# Minibinder mutations against a DUF7079 domain protein

This site on the DUF7079 domain-containing protein from Pseudomonadota mixes hydrophobic side chains with charged residues and exposed loop backbone. A binder has to cover the greasy surface without stranding the polar groups beside it. All structures and binding effects described here are computed, and none has been measured.

Target: MRSVDTNRLKIWQALSSLFLDTEIDPLTYDAIARAIRESGYSQEEVQRILWNEVFPVLQANLKCVAGEWAGWSDAWLVENLRVVDEPQSRHPRGLVAREIGKCWQNIIRALGKTDTVAGQ

Starting binder: DPELELFIRFAQNPNLSSVAEAVLIEEFLEHFRRYPELRDAFFEEVRRRVPDRERAEEFILLIRRAQ

Co-folded model of the target and the binder:
Amino acid sequence: MRSVDTNRLKIWQALSSLFLDTEIDPLTYDAIARAIRESGYSQEEVQRILWNEVFPVLQANLKCVAGEWAGWSDAWLVENLRVVDEPQSRHPRGLVAREIGKCWQNIIRALGKTDTVAGQ
Amino acid sequence: DPELELFIRFAQNPNLSSVAEAVLIEEFLEHFRRYPELRDAFFEEVRRRVPDRERAEEFILLIRRAQ
């Protein structure tokens, strides 16, 4: 079995939630934001992971009738995703990429919202 | 027909995500670009196979508007 950094696997698992076939509620975005903060990765690094590592594999999974849409195990993610430590060379295009981009903006909003909770 | 089965699966989900909706639209726009003569027969089959007629018409409309 291929070995993957635990924090990266947690980021893969968190980002995989964007590719479920059921609408994502605000609590899920909060959970993704929390995972990002706990990971030690910068927002920019997580964005690169999303577009280089997660999106190509999981959006293709949605286009397959036999594909998994209810969630992915850690083992599945380790087997099917690959680390890509290169700069994002181009932004993906199309309707799916646009919707994932909107989800990313919701994650950014959640990151800002959670940072302000300490005032209570 | 894998395209039909994918459509039926997504049409049956009352809380379909916007990402899955985009997948549906992209797949069917490409399919009907390649095979424009199959579109009406495909939509008729969807109407027959999807139990909720209002839901079926909603998704057919989404495909038509994206064209």

Each candidate is compared with the template, the best design so far. Target residues are labelled as such, and all others belong to the binder.

## L6F/V19N/A22I/E26F

This candidate is a large predicted loss, with no reliable bound pose. In the template, L6 on helix 1 lies against target V65 and W69. On helix 2, V19 meets target E99 and I100, A22 meets target L95, V96 and E99, and E26 forms a salt bridge with target K63. Phenylalanine cannot supply that charge, though any of the mutations could contribute.

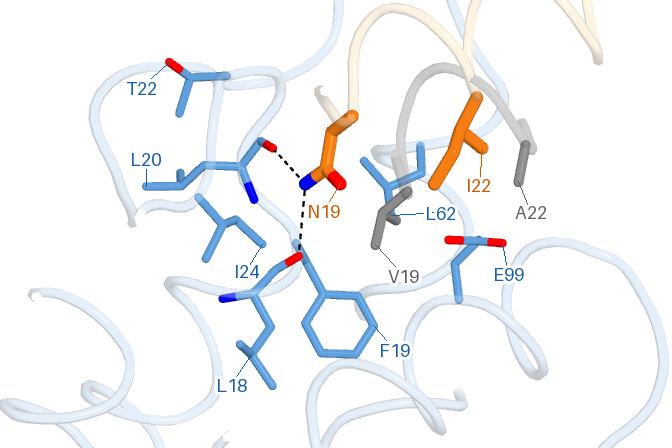
V19N and A22I near target F19, L62 and E99, with old side chains gray, new ones orange and target residues blue. Here and below, any dashes link polar atoms that lie close in one sampled model; the description keeps to bonds found in a majority of the models.

## E3M/L6Q/E27M/F59L

These mutations are expected to help, and the candidate becomes the template. M27 on helix 2 rests against target K63, which glutamate only grazed, plausibly because methionine suits the hydrocarbon part of lysine. M3 brushes target V65, Q6 sits more loosely on target V65 and W69 than leucine did, and position 59 stays off the interface.

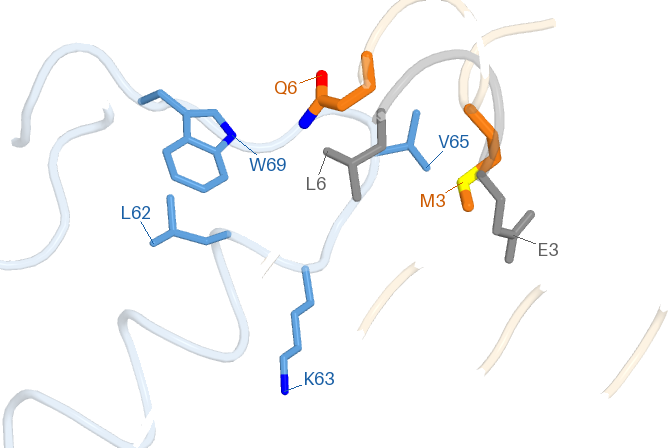
L6Q and E3M beside target V65 and W69.

## S18G/F28A

The pair brings a predicted gain and is carried forward. At the start of helix 2, S18 lay against target E99 and hydrogen-bonded through its backbone to target E23, whereas G18 only skims target E99. Position 28 has no stable contact either way, so the contacts do not explain the gain.

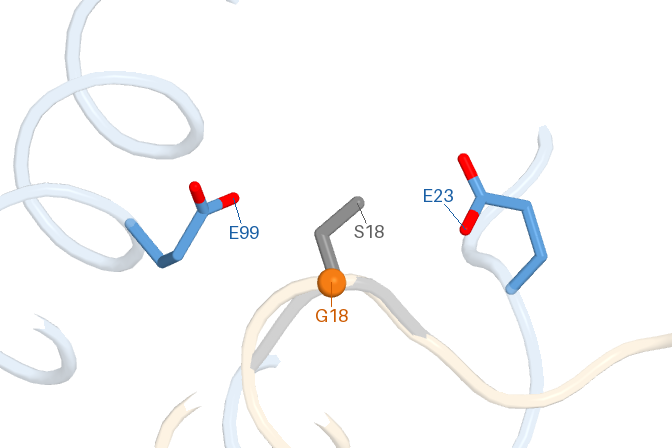
S18G with target E23 and E99.

## F10N/E26R

A large loss is predicted, so the template stands. N10 gives up phenylalanine's packing on target D21 and W69. R26 hydrogen-bonds to target Q59, but loses the salt bridge to target K63 and the hydrogen bonds to the backbone of target L95 and V96. A positive charge probably suits this spot poorly.

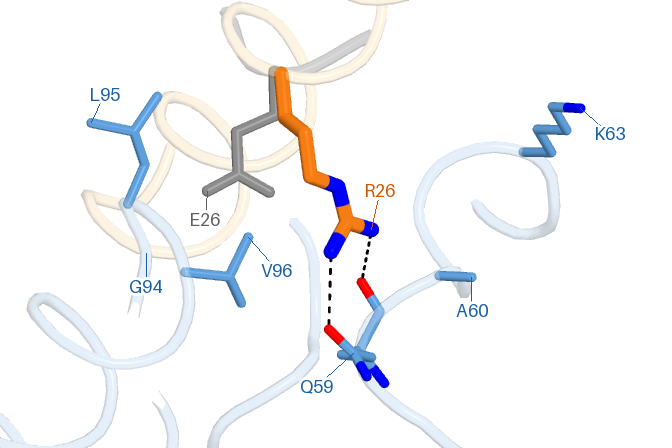
E26R among target Q59, K63, L95 and V96.

## S17G/G18A/V19A/A20M

This set is expected to hurt badly and is dropped. In the loop before helix 2, G17 keeps the backbone pairing with target D21 but loses serine's hydrogen bond to the backbone of target L20. A19 no longer fills the space against target F19, E99 and I100. New packing by A18 on target E99 and M20 on target L62 apparently cannot compensate.

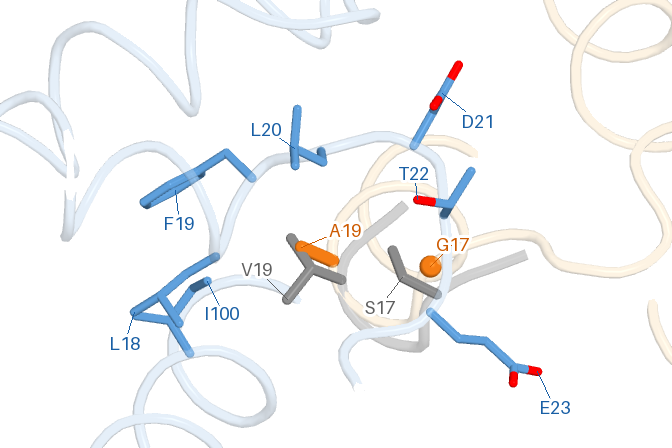
V19A and S17G near target F19, L20, D21 and I100.

## V19K/A20E/A22G/E26T

The result is a large predicted loss, and no dependable pose emerges. K19 puts a charge where valine met target F19 and I100, while E20 puts an acid beside target D21. G22 removes the methyl group facing target L95 and V96, and T26 cannot form a salt bridge. Any of these could be responsible.

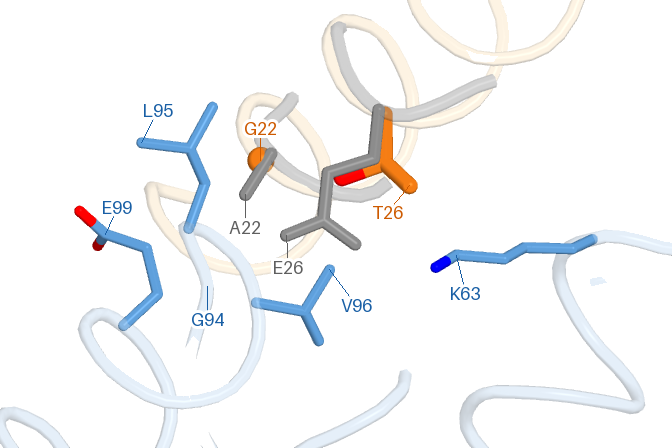
E26T and A22G, laid onto the template's pose, with target K63, L95 and V96.

## A20M/Y35F/L38S

Here the mutations are expected to help, giving a new template. A20 lay against target D21 and W69, while the longer M20 keeps target D21 and reaches the hydrophobic target L62 instead. Positions 35 and 38 make no lasting contact, so M20 is the likeliest contributor, although it is not isolated. Its earlier appearance in a losing set may reflect its companions there.

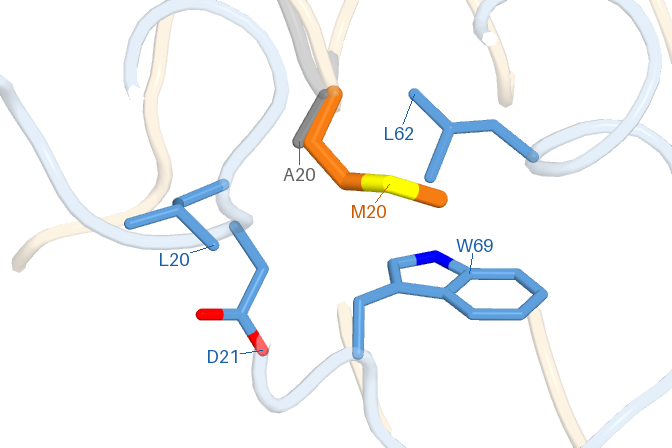
A20M beside target D21, L62 and W69.

## D1S/F7M/F10R/Q12E

This candidate scores a predicted gain and takes over as the template. F10 on helix 1 packed against target D21, whereas R10 donates a hydrogen bond to the backbone of target L62. Nearby, Q6 gains a hydrogen bond to the backbone of target A66, and M3 settles onto target V65. Positions 1, 7 and 12 stay clear of the target, so a better-seated helix 1 is a plausible explanation.

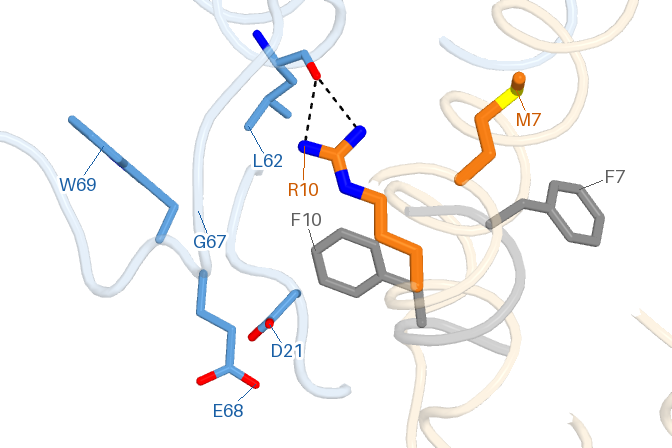
F10R and F7M with target D21, L62 and W69.

## Q6A/M20A/M27E

The combination is expected to hurt and is not kept. A6 touches target A66 but lacks the amide that hydrogen-bonded to the backbone of target C64 and A66. A20 falls short of target L62. E27 still lies against target K63 but forms no salt bridge, and a new one between R10 and target D21 does not rescue the candidate.

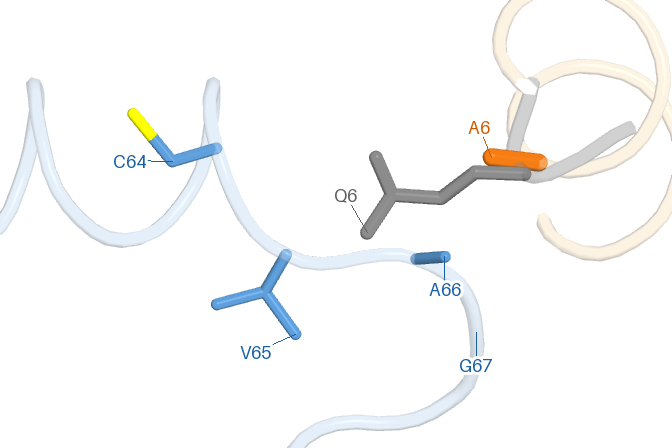
Q6A beside target C64, V65 and A66.

## Q6N/G18Q/A22I/V23K

These changes give a large predicted loss, with no trustworthy pose. K23 places a charge where valine packed against target L62 and V96, and I22 adds branched bulk where alanine sufficed. N6 shortens the reach toward the target backbone, and Q18 adds a side chain near target E23. Their effects cannot be separated.

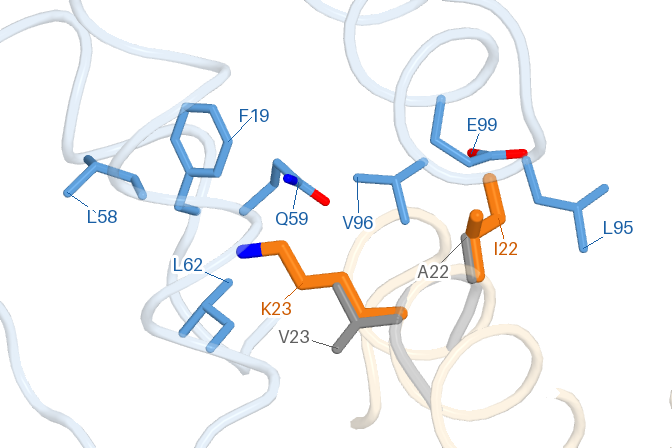
V23K and A22I, laid onto the template's pose, near target L62, L95 and V96.

## R9Y/S17N/A22I/I25Y

The candidate is expected to hurt greatly, and its placement on the target is uncertain. R9 had no stable contact to lose, but S17 held the loop at target L20 to T22, and A22 and I25 both lay against target L95. Enlarging these side chains may crowd a close fit.

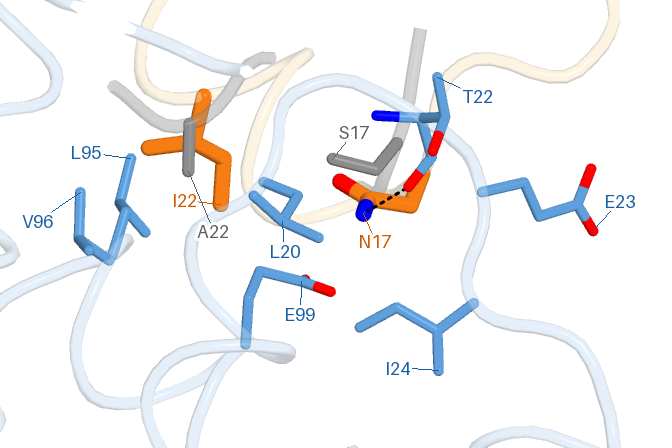
S17N and A22I with target L20, T22, L95 and V96.

## R10L/N13R/E26Y/M27R

A large predicted loss leaves the template in place. L10 loses the hydrogen bond to target L62. Y26 still touches target K63, but without the salt bridge or the bonds to target L95 and V96. R13 gains a salt bridge with target D21, and R27 a hydrogen bond to the backbone of target K63, yet these seem a poor exchange.

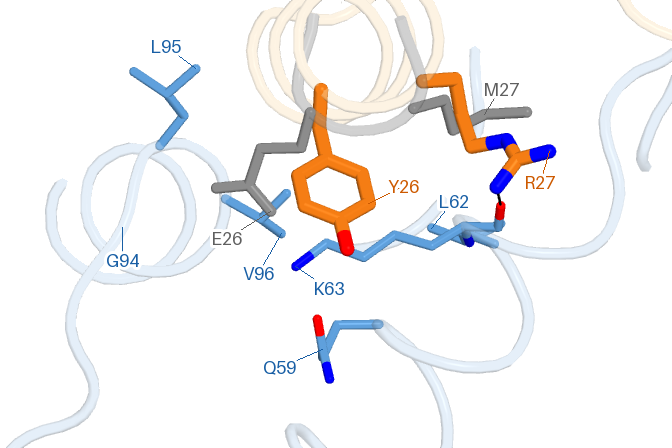
E26Y and M27R near target K63, L95 and V96.

## M3F/N15V/V19F

This set is expected to hurt substantially. F3 packs on target V65 as methionine did, and V15 loses a light touch on the target's acidic loop. The ring at binder position 19 reaches target L62 and V96, but S17 loses its hydrogen bonds to target L20 and D21. The extra bulk may push the binder's loop off the target.

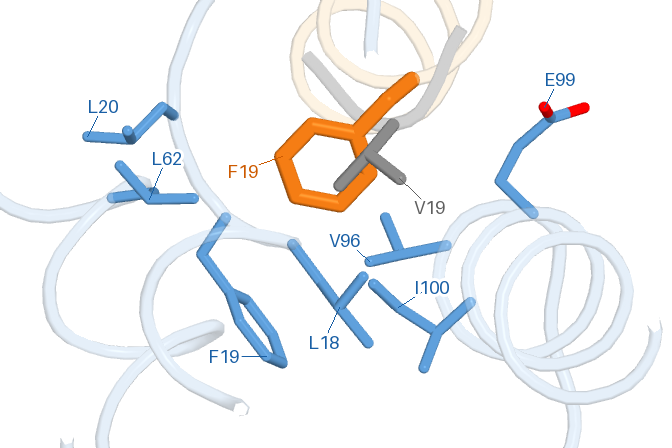
V19F among target F19, L62, V96 and I100.

## N13I/V23F/E26D/A66G

The outcome is a predicted loss, and the template is unchanged. D26 keeps the negative charge but only packs on target L95, suggesting that aspartate is too short for glutamate's polar contacts. I13 gains packing on target D21 and F23 on target K63, while G66 on helix 4 loses a faint contact with target L95.

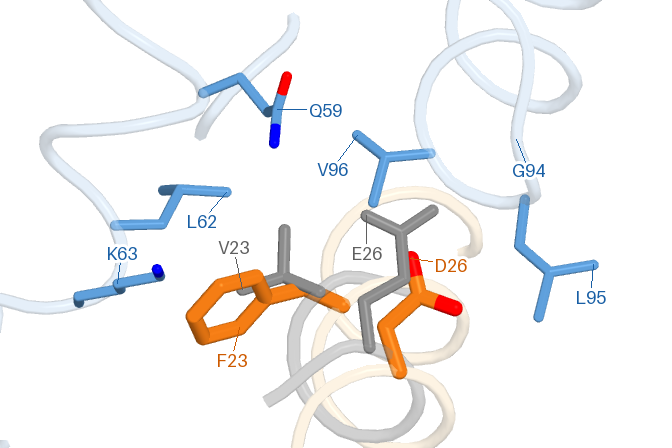
E26D and V23F with target L62, K63, L95 and V96.

## S17D/E26P

The pair is expected to hurt severely and yields no convincing pose. D17 brings a negative charge to the loop carrying target D21 and E23. P26 removes the carboxylate that engaged target K63, L95 and V96, and proline may also distort helix 2.

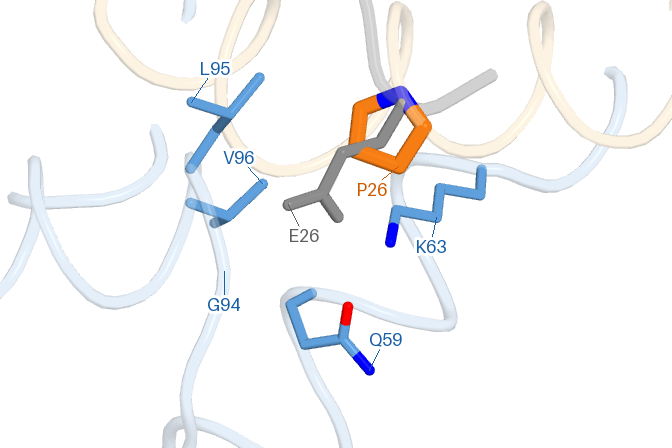
E26P, laid onto the template's pose, near target K63, L95 and V96.

## Q6A/N15A/A22V/E26A

A large loss is predicted here, and the pose is unresolved. Alanine removes the side chains at positions 6 and 26 that hydrogen-bonded to the target backbone. V22 adds bulk against target L95 and V96, while N15 had only glancing contacts to lose.

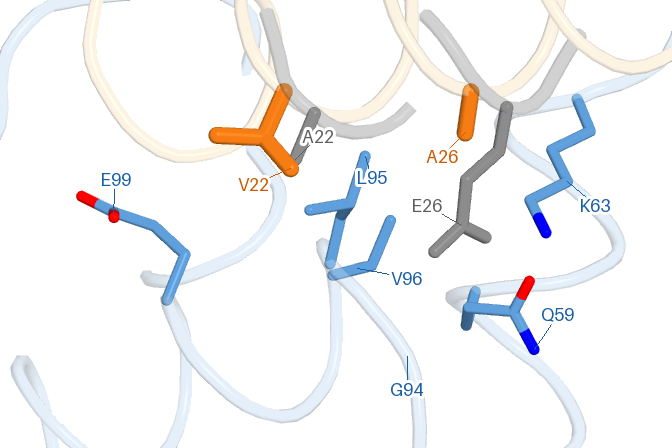
E26A and A22V beside target K63, L95, V96 and E99.

## P2V/S17K/A22L/A66V

These mutations are expected to hurt considerably. K17 still touches target T22 but loses the hydrogen bonds to target L20 and D21. L22 loses alanine's contact with target V96, perhaps because it holds the helix farther out. V2 sits more loosely on target V65 than proline did, and V66 gains packing on target L95.

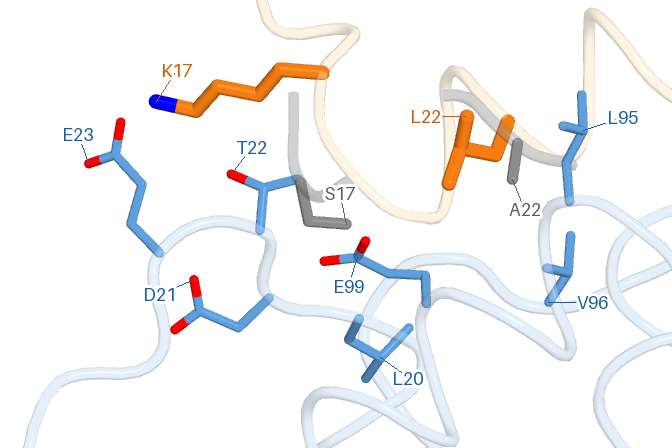
A22L and S17K with target L20, D21, L95 and V96.

## V19H/V23I

This candidate is a large predicted loss. H19 hydrogen-bonds to the backbone of target L18, F19 and L20, I23 adds contact with target K63, and Q6 loses its bond to target A66. The contacts do not readily explain the size of the loss, though burying a larger, polar ring in place of valine may be costly.

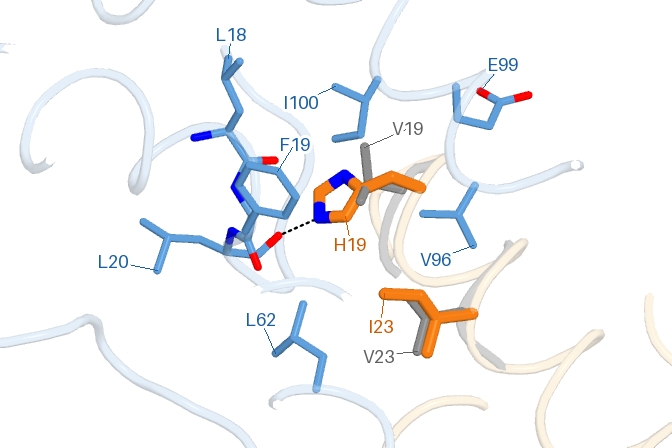
V19H and V23I among target L18, F19, L62 and V96.

## The overall best design

The best design accumulates E3M/L6Q/E27M/F59L, S18G/F28A, A20M/Y35F/L38S and D1S/F7M/F10R/Q12E. It shows a large predicted gain over the starting binder, and its interface is modelled with confidence.

Final binder: SPMLEQMIRRAENPNLSGVMEAVLIEMALEHFRRFPESRDAFFEEVRRRVPDRERAEELILLIRRAQ

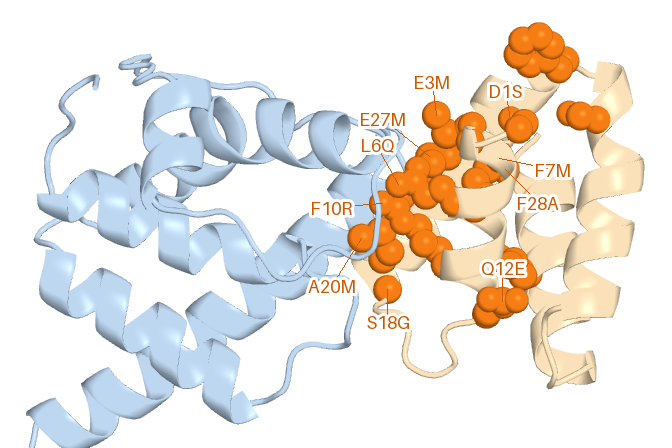
The final complex, with the target pale blue, the binder pale orange and side chains that differ from the start shown as orange spheres.

## What this target wants

The predictions favor a close-fitting hydrophobic face on helix 2. Compact V19 meets target F19 and I100, small A22 faces target L95 and V96, and V23 covers target L62 and V96. Around them, I25 rests on target L95, and flexible methionines at 20 and 27 reach target L62 and K63.

Polar anchors flank this face. E26 has the charge and length to engage both target K63 and the backbone of target L95 and V96, while S17, followed by G18, holds the target's acidic loop. On helix 1, the predictions favor long hydrogen-bond donors, Q6 and R10, with P2 and M3 against target V65.

The changes to avoid are added bulk or charge at 19, 22 and 23, shrinking 19 or 22, and replacing S17 or E26. Every candidate carrying such a change is a predicted loss, even when it makes new contacts. Because mutations always come in groups, these preferences are inferred from recurring patterns.